The target is a bacterial protein annotated as containing a HicB-like antitoxin domain, and the sequence used may be a single domain of it. The binder is a 123-residue nanobody, numbered sequentially rather than by an antibody scheme.

Target sequence: MKTFGRIYRAIVEPDDPKGFVAILPAIPGLVAHGDSEETAVGLLRELLRNRLVQLEGAGQSLPEDNIQIVWDEEDEEAGAKLITVEV

Starting nanobody: QVQLQESGGGLVQAGGSLRLTCALSERDSSIYSLGWFRQPPGKEREFVASLSLVLRRTHYTDSVKGRFTISRDNAENTLYLQMNSLKTEDTAVYYCAASSTVGSRSPSDYDYWGQGTQVTVSS

Co-folded model of the target and the binder:
């Protein structure tokens, strides 16, 4: 499996009415859903990997994770988690 | 670049209601926060309400909780502020704003601003 040596922040949280959604703010529109946090994050990682392969194959630079995220206890109380994904 | 335009301000009696509208000129998937701010006469601009598009949560300053509701119409690319049970203290110029910061509630984190709409609440 090709690795890029890159770490990106992701947000995973409960989805309505059930399941989980994982979002990667550094890449607008990159979203995955799963029945568990692990499944949603795993799918998000695969979407991210595919996007980076496409960018690299097109000779384009890989996006940096420079999005500002304001995070506090209310977000954690609502069930959101701020995590990292490595590719 | 997204542009924001507020409307719906005016003169209203205390206890009344008013609905502010903010039209966004285009969709921008890198915008993660939308908010309403206000500047009362002789005071600095202050936070009123925000809606996080990523965290899917709303936040309100204490003085408007239970009276104001922020909402969004995805199809119309429009942000709203429903203001009920208005008080004279709510008199201000109201601004809508947008940010690429996730979870922002501070004016310094907002990158795009409307020009403002006056709300005057009379006794």
């Amino acid at each position: 499996m090709k690795t890029f040596g890159r770490i990106y922040r992701a947000i995973v949280e409960p989805d309505d009415p059930k399941g989980f959604v994982a979002i990667l703010p550094a890449i607008p529109g990159l979203v995955a859903h799963g029945d568990s946090e692990e499944t949603a994050v795993g799918l998000l990682r695969e979407l991210l990997r595919n996007r980076l392969v496409q960018l690299e194959g097109a000779g384009q630079s890989l996006p940096e994770d420079n999005i500002q995220i304001v995070w506090d206890e209310e977000d954690e109380e609502a069930g959101a988690k701020l995590i990292t994904v490595e590719v | 670049q997204v542009q924001l335009q507020e409307s719906g301000g005016g003169l209203v009696q205390a206890g009344g209601s008013l609905r502010l509208t903010c039209a966004l000129s285009e969709r921008d998937s890198s915008i993660y926060s939308l908010g309403w701010f206000r500047q009362p006469p002789g005071k600095e601009r202050e936070f009123v309400a925000s809606l996080s598009l990523v965290l899917r949560r709303t936040h309100y300053t204490d003085s408007v909780k239970g009276r104001f509701t922020i909402s969004r119409d995805n199809a119309e690319n429009t942000l709203y502020l429903q203001m009920n049970s208005l008080k004279t203290e709510d008199t201000a110029v109201y601004y809508c704003a947008a940010s690429s910061t996730v979870g922002s509630r501070s004016p310094s984190d907002y990158d795009y601003w409307g020009q403002g709409t006056q709300v005057t609440v009379s006794s």

The target site includes strand residues Ile11, Glu13 and Ile23, loop residues Asp15, Pro25, Pro28 and Ile67 to Trp71, and helical Glu74 and Asp75. The binder initially meets the prolines with CDR1, the strands and helix with CDR2, and the Gln68 loop with CDR3. All structures and binding outcomes here come from computation, and none has been measured. Each variant is built on and compared with the baseline, the best design so far. Swaps always refer to the binder.

Variant 1, p.Tyr32Val + p.Val102Leu + p.Ser104Ile, is predicted to weaken binding greatly. In the baseline, CDR1 Tyr32 hydrogen-bonds to the backbone of target Pro25 and lies against Pro25 and Ile67. In CDR3, Val102 contacts target Pro25 and Ile69 and pairs its backbone with Gln68 and Val70, while Ser104 grazes Val70. No reliable pose emerges, possibly because both residues around Pro25 change shape.

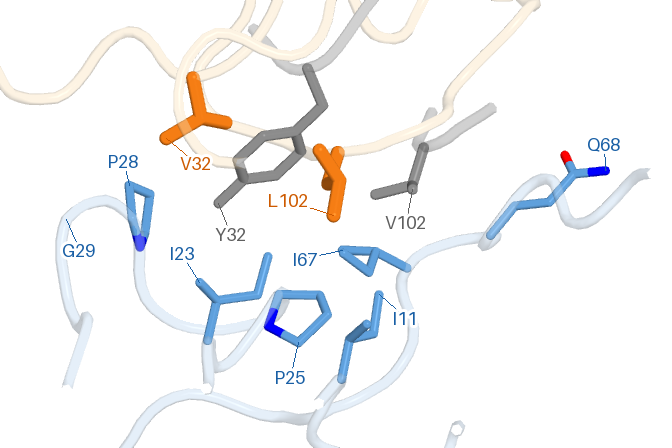
Binder p.Val102Leu and p.Tyr32Val near target Pro25, Ile67 and Gln68, with old side chains gray, new ones orange and target residues blue. Dashes in these pictures mark polar contacts in a single prediction; some don't hold up in repeat predictions, and the text doesn't count them.

Variant 2, p.Leu55Arg + p.His59Glu + p.Val102Thr, is strongly disfavored by the calculation and cannot be placed with confidence. In baseline CDR2, Leu55 rests on target Ile11, Trp71 and Asp75, and His59 hydrogen-bonds to Glu74. The swaps bring charge to a largely nonpolar patch, an acid toward an acid, and a hydroxyl into Val102's hydrophobic contact. Any could contribute.

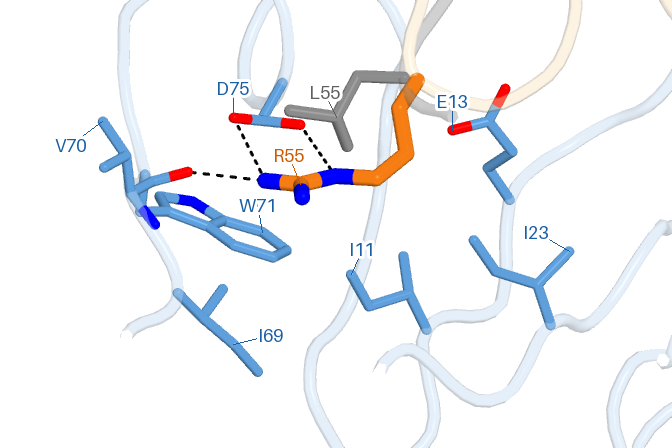
Binder p.Leu55Arg near target Ile11, Trp71 and Asp75.

With variant 3, p.Tyr32Asn + p.Thr101Ile, predicted affinity decreases. Asn32 loses the tyrosine's hydrogen bond and packing at target Pro25 and only brushes Ile67, whereas CDR3 Ile101 contacts target Gln68 as threonine did. Binder Leu55, Arg56 and Val102 also lose contacts. The shorter side chain at 32 seems the likelier cause.

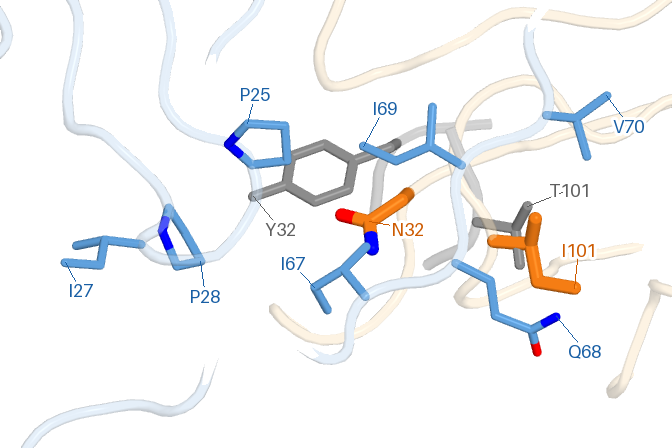
Binder p.Tyr32Asn and p.Thr101Ile near target Pro25, Ile67 and Gln68.

Variant 4, p.Ser33Thr + p.Arg56Gly + p.Arg105Lys, is predicted to weaken binding. CDR2 Arg56 forms salt bridges with target Glu13 and Asp15 and a hydrogen bond to the Pro14 backbone. Glycine keeps none of these, which probably explains the result, although binder Leu55 also leaves target Trp71. CDR3 Lys105 preserves the salt bridges to target Asp72 and Glu74, and CDR1 position 33 has no stable contact either way.

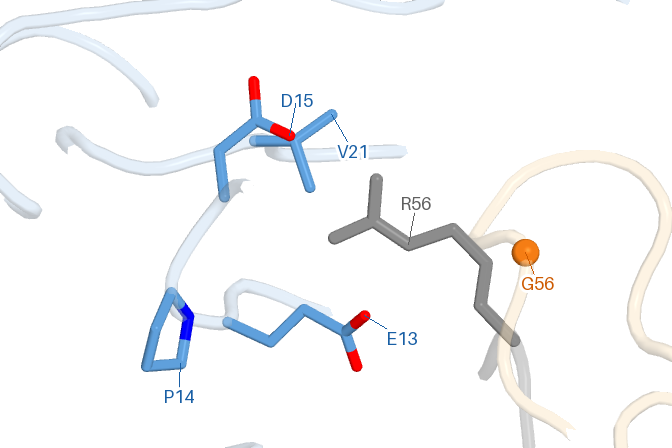
Binder p.Arg56Gly near target Glu13, Pro14 and Asp15.

For variant 5, p.Leu55Ile + p.Arg57Pro + p.Thr101Ile, predicted affinity falls sharply, and no dependable pose is found. Baseline Arg57, in CDR2, forms a salt bridge with target Asp75 and touches Ala78. Proline removes that charge and constrains the backbone, while isoleucine's earlier branching may fit Leu55's patch poorly. Neither effect can be separated from the swap beside target Gln68.

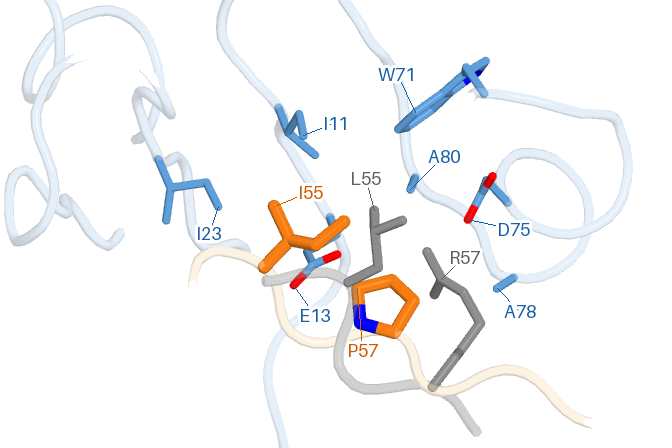
Binder p.Leu55Ile and p.Arg57Pro near target Ile11, Trp71, Asp75 and Ala78.

Variant 6, p.Ser52Asn + p.Ser100Lys, is favored by the calculation and becomes the baseline. CDR2 position 52 has no persistent target contact before or after, and CDR3 Lys100, like the serine, only skims target Ile67 and Gln68. Binder Leu55 even loses its contact with target Ile11. Added positive charge might suit this acidic target, but the contacts do not explain the gain.

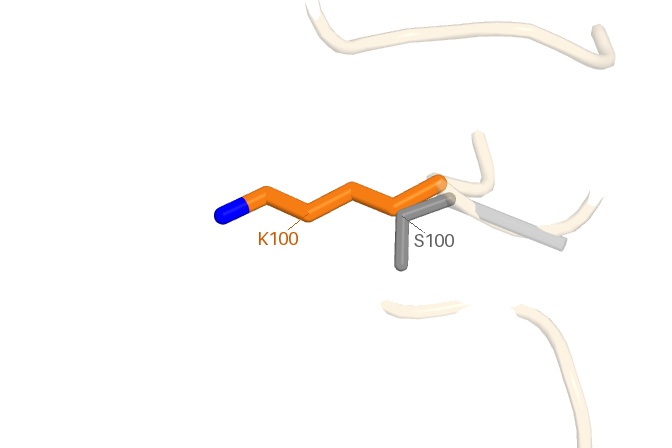
Binder p.Ser100Lys, with no target residue close enough to be drawn.

Variant 7, p.Tyr32Asn + p.Leu55Arg + p.Ser104Arg, is predicted to bind far more weakly and has no trustworthy pose. It removes the ring at target Pro25, puts a charged side chain where leucine meets Trp71 and Asp75, and adds bulk near Val70. An acidic surface evidently does not guarantee that extra arginines will be favored.

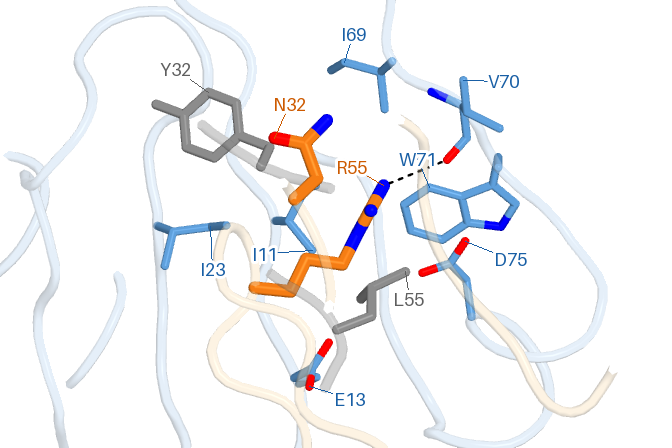
Binder p.Leu55Arg and p.Tyr32Asn, with target residues including Ile11, Trp71 and Asp75.

The calculation strongly disfavors variant 8, p.Arg56Gln + p.Arg57Leu + p.Ser104Asp. In this baseline, Arg56 pairs with target Asp15, and Arg57 pairs with Asp75 while touching Glu74. Neutralizing both and adding an acid near target Val70 plausibly spoils the charge match, though the pose is too uncertain to confirm this.

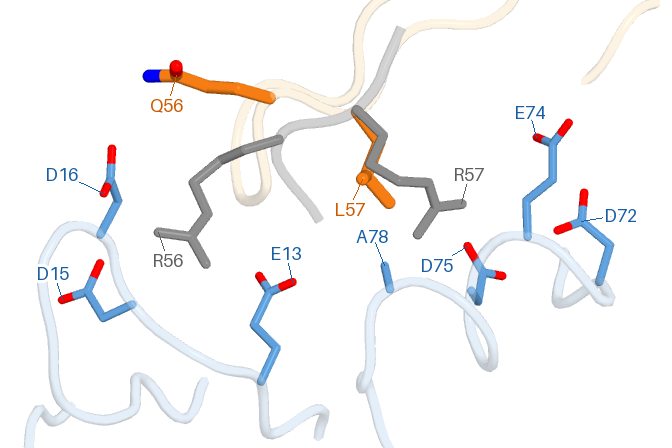
Binder p.Arg57Leu and p.Arg56Gln, laid onto the baseline pose, near target Glu13, Asp15, Glu74 and Asp75.

Variant 9, p.Arg57Lys + p.Thr101Tyr + p.Ser104Tyr, brings a large decrease in predicted affinity, without a credible pose. Lysine retains the charge facing target Asp75. The tyrosines replace small residues beside target Gln68 and Val70, so crowding where CDR3 pairs with the target backbone is a reasonable suspicion.

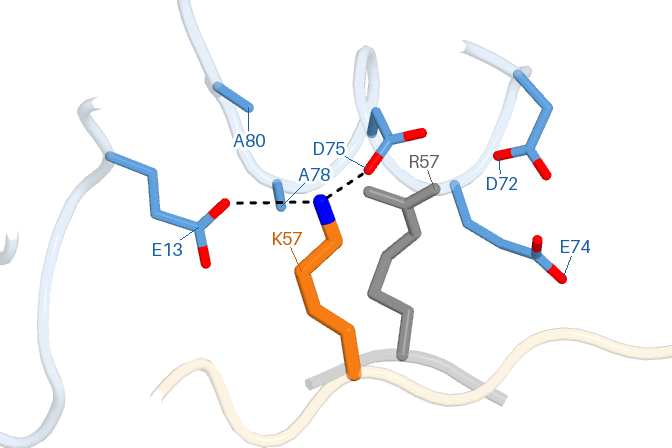
Binder p.Arg57Lys near target Asp72, Glu74 and Asp75.

With variant 10, p.Ser29Asp + p.Ser33Thr + p.Thr58Ala, predicted affinity increases, and all three swaps enter the baseline. CDR1 Asp29 keeps serine's contact with target Pro28 and adds Gly29. Position 33 and CDR2 position 58 remain without stable target contacts. Broader coverage of the Pro28 loop may help, but indirect effects of the other swaps cannot be excluded.

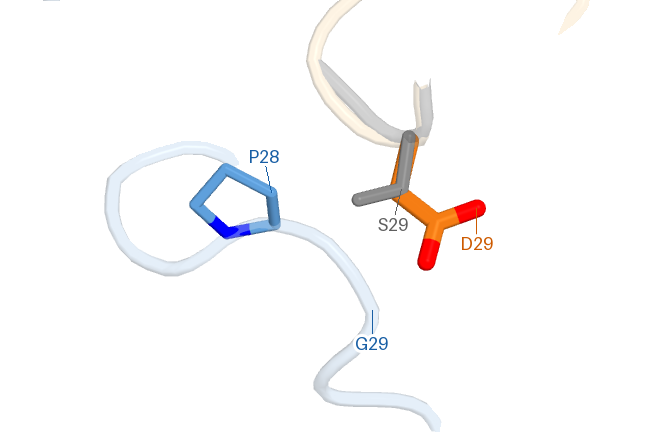
Binder p.Ser29Asp beside target Pro28 and Gly29.

Variant 11, p.Asp29Gln + p.Ser30Arg + p.Arg56Thr, is disfavored by the calculation. Gln29 keeps target Pro28 but loses Gly29, and CDR1 Arg30 rests on Pro28 as serine did. Thr56 gives up this baseline's bonds to target Glu13, Pro14 and Asp15. As in variant 4, a short neutral residue seems unable to replace arginine's reach and charge.

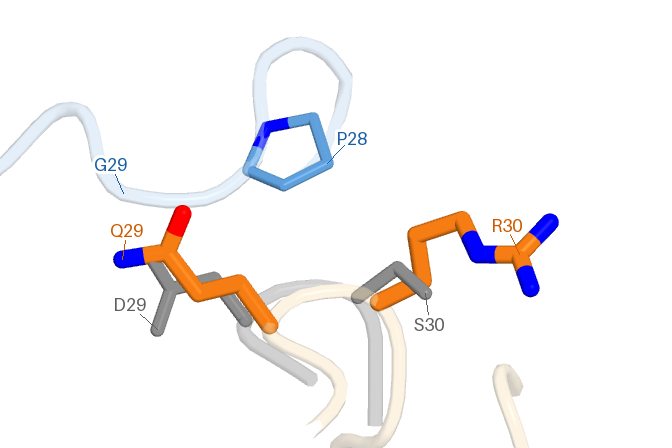
Binder p.Asp29Gln and p.Ser30Arg beside target Pro28 and Gly29.

Variant 12, p.Ser30Gly + p.Tyr32Ser + p.Val54Gly, leaves predicted affinity essentially unchanged and is not carried forward. The smaller residues make only glancing contacts, giving up packing on target Pro28, the bond to Pro25 and, at CDR2 position 54, packing on Ile11. The pose shifts: binder Asp29 leaves the Pro28 loop, and Leu55 trades target Trp71 for Glu13, Val21 and Ile23. This new packing may compensate, suggesting that Tyr32's value depends on the pose.

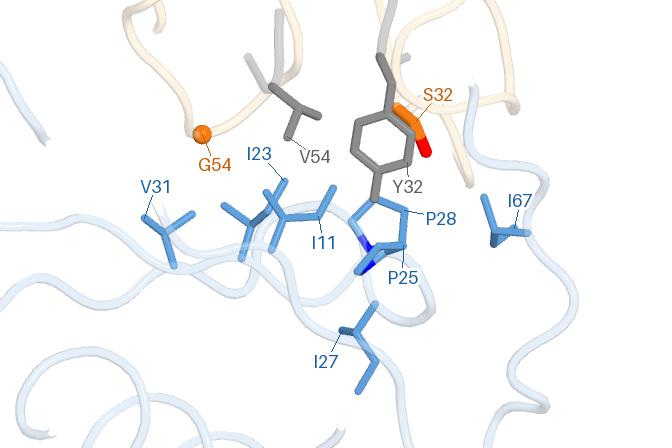
Binder p.Tyr32Ser and p.Val54Gly near target Ile11, Ile23, Pro25 and Ile67.

Variant 13, p.Asp29Ser + p.Ser30Phe + p.Val102Ile, is predicted to weaken binding considerably. Ser29 loses target Gly29, Phe30 stays on Pro28, and Ile102 keeps valine's contacts while adding Ile67. Binder Arg57 gains a salt bridge to target Glu13, but Tyr32 loses its packing on Pro25, Val54 leaves Ile11 and Arg56 leaves Asp15. The larger side chains may be displacing other parts of the interface.

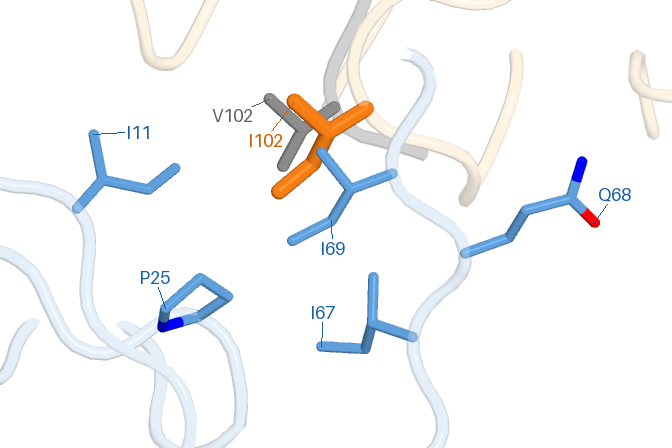
Binder p.Val102Ile near target Pro25, Ile67, Gln68 and Ile69.

Variant 14, p.Asp29Glu + p.Arg57Lys + p.Asp109Glu, is predicted to strengthen binding and becomes the baseline. Glu29 retains target Pro28 and Gly29, and Lys57 retains the salt bridges to Glu74 and Asp75. In CDR3, Glu109 exchanges a hydrogen bond to target Gln68 for faint contacts with Gln68 and Val70. These charge-preserving swaps offer no obvious reason for the gain, but Lys57's fit here points toward the tyrosines as the difficulty in variant 9.

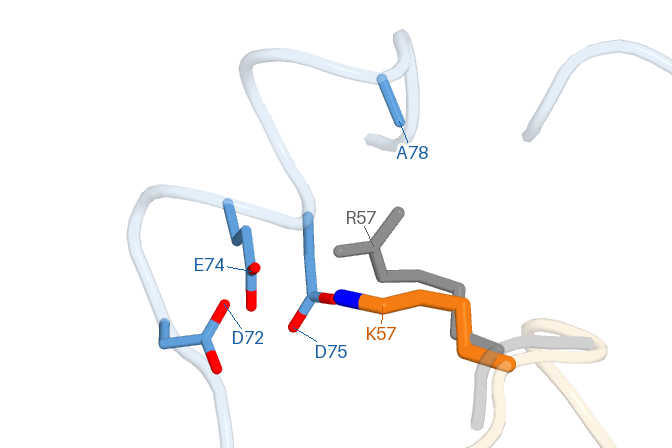
Binder p.Arg57Lys beside target Glu74 and Asp75.

For variant 15, p.Glu29Asp + p.Tyr32Asn + p.Lys57Arg, predicted affinity decreases steeply. Asp29 misses target Gly29, Asn32 loses Pro25, and Arg57 pairs with Glu13 and Asp75 instead of Glu74 and Asp75. Binder Ser30, Val54 and Val102 lose packing, while Leu55, His59 and Arg105 gain contacts. Since Asp29 and Arg57 both belong to the previous baseline, Asn32 is the leading suspect.

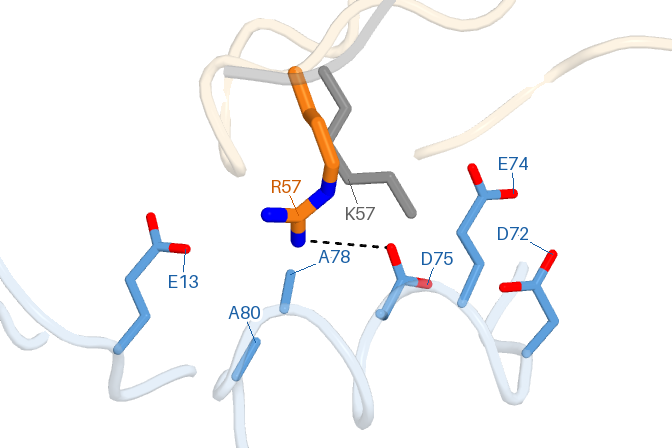
Binder p.Lys57Arg near target Glu13, Glu74 and Asp75.

Variant 16, p.Glu29Val + p.Tyr32Phe + p.Lys57His, is heavily disfavored by the calculation. Phe32 still lies against target Pro25 and Ile67 but lacks the hydroxyl for the backbone bond. Val29 loses target Gly29, and His57, probably mostly neutral, replaces both salt bridges with a hydrogen bond and packing at Asp75. New contacts between binder His59 and target Glu74 apparently cannot offset these losses.

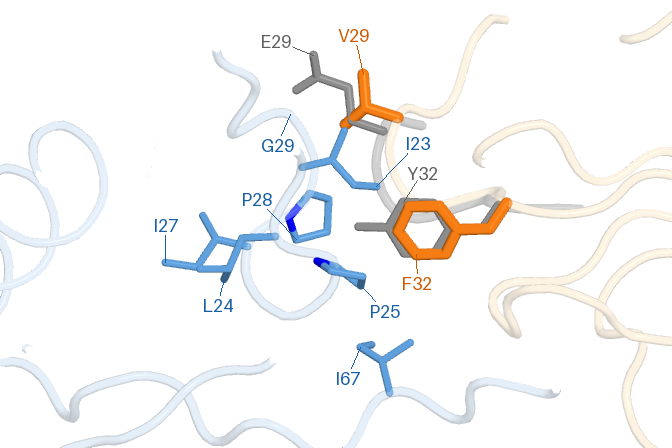
Binder p.Tyr32Phe and p.Glu29Val near target Pro25, Pro28, Gly29 and Ile67.

Variant 17, p.Glu29Asp + p.Tyr32Asn + p.Val102Ile, is predicted to weaken binding substantially. Asp29 only grazes target Pro28, and Asn32 only Ile67. Ile102 again adds target Ile67 and binder His59 bonds to Glu74, but Ser30, Val54 and Leu55 all lose packing. Extra bulk in CDR3 does not appear to make up for a loosened CDR1.

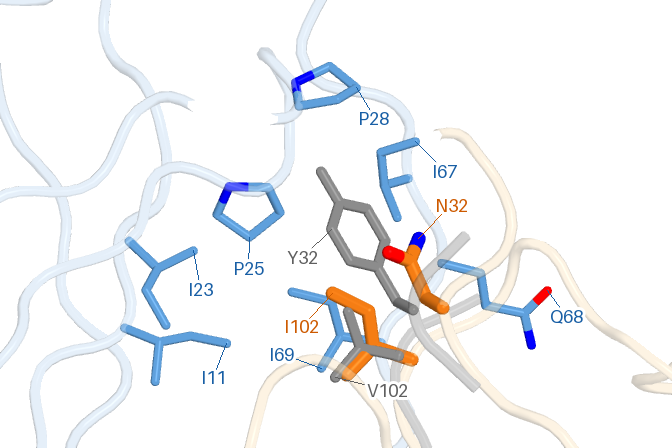
Binder p.Val102Ile and p.Tyr32Asn near target Pro25, Ile67 and Ile69.

With variant 18, p.Tyr32Ile + p.Leu55Tyr + p.Thr101Tyr, predicted affinity drops greatly, and no convincing pose remains. Isoleucine cannot supply the side-chain hydrogen bond to target Pro25. The new rings may be too large for the spaces beside target Trp71 and Gln68, though the individual effects are unresolved.

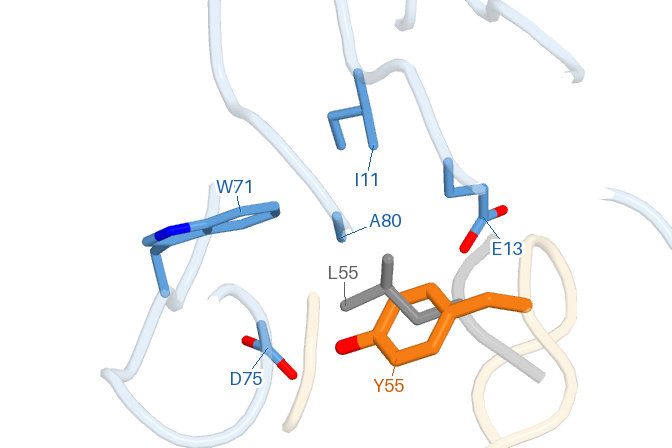
Binder p.Leu55Tyr, laid onto the baseline pose, near target Ile11, Trp71 and Asp75.

The best design overall is variant 14, which carries p.Ser29Glu + p.Ser33Thr + p.Ser52Asn + p.Arg57Lys + p.Thr58Ala + p.Ser100Lys + p.Asp109Glu relative to the start. Its predicted binding is far stronger than the starting nanobody's, and its interface is modelled with confidence.

Final sequence: QVQLQESGGGLVQAGGSLRLTCALSERDESIYTLGWFRQPPGKEREFVASLNLVLRKAHYTDSVKGRFTISRDNAENTLYLQMNSLKTEDTAVYYCAASKTVGSRSPSEYDYWGQGTQVTVSS

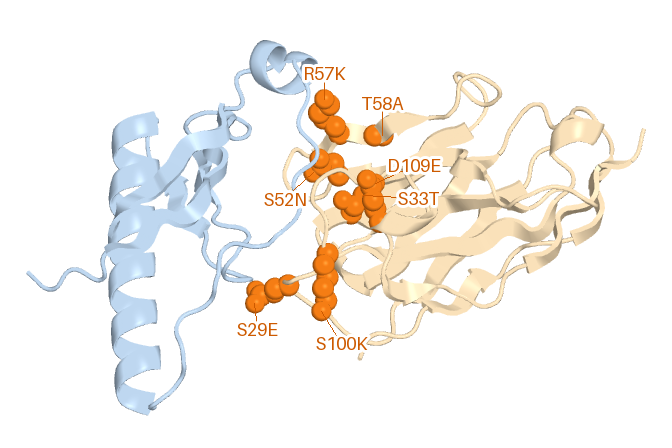
The whole final complex, with the target pale blue, the binder pale orange and side chains that differ from the start as orange spheres.

The predictions favor a binder that preserves a closely fitted core, although no swap is tested alone. In this pose, binder Tyr32 supplies both a ring and a hydrogen bond at target Pro25. Val102 adds compact hydrophobic packing and backbone pairing with target Gln68 and Val70, beside a small Thr101. Val54 covers target Ile11 and Ile23, and Leu55 meets Trp71 and Asp75.

Around that core, the predictions favor lysine or arginine at binder position 57 facing target Glu74 and Asp75, and an acidic residue at 29, next to Ser30, reaching target Pro28 and Gly29. Arg56 is worth keeping because every variant replacing it is disfavored, though it is not among the final model's stable contacts. The combinations to avoid are those that remove CDR2's positive charges, replace Leu55 or Val102, put bulky residues at 101 or 104, or alter Tyr32 without compensating contacts. The predicted gains come from charge-preserving swaps and changes at or outside the interface's edge.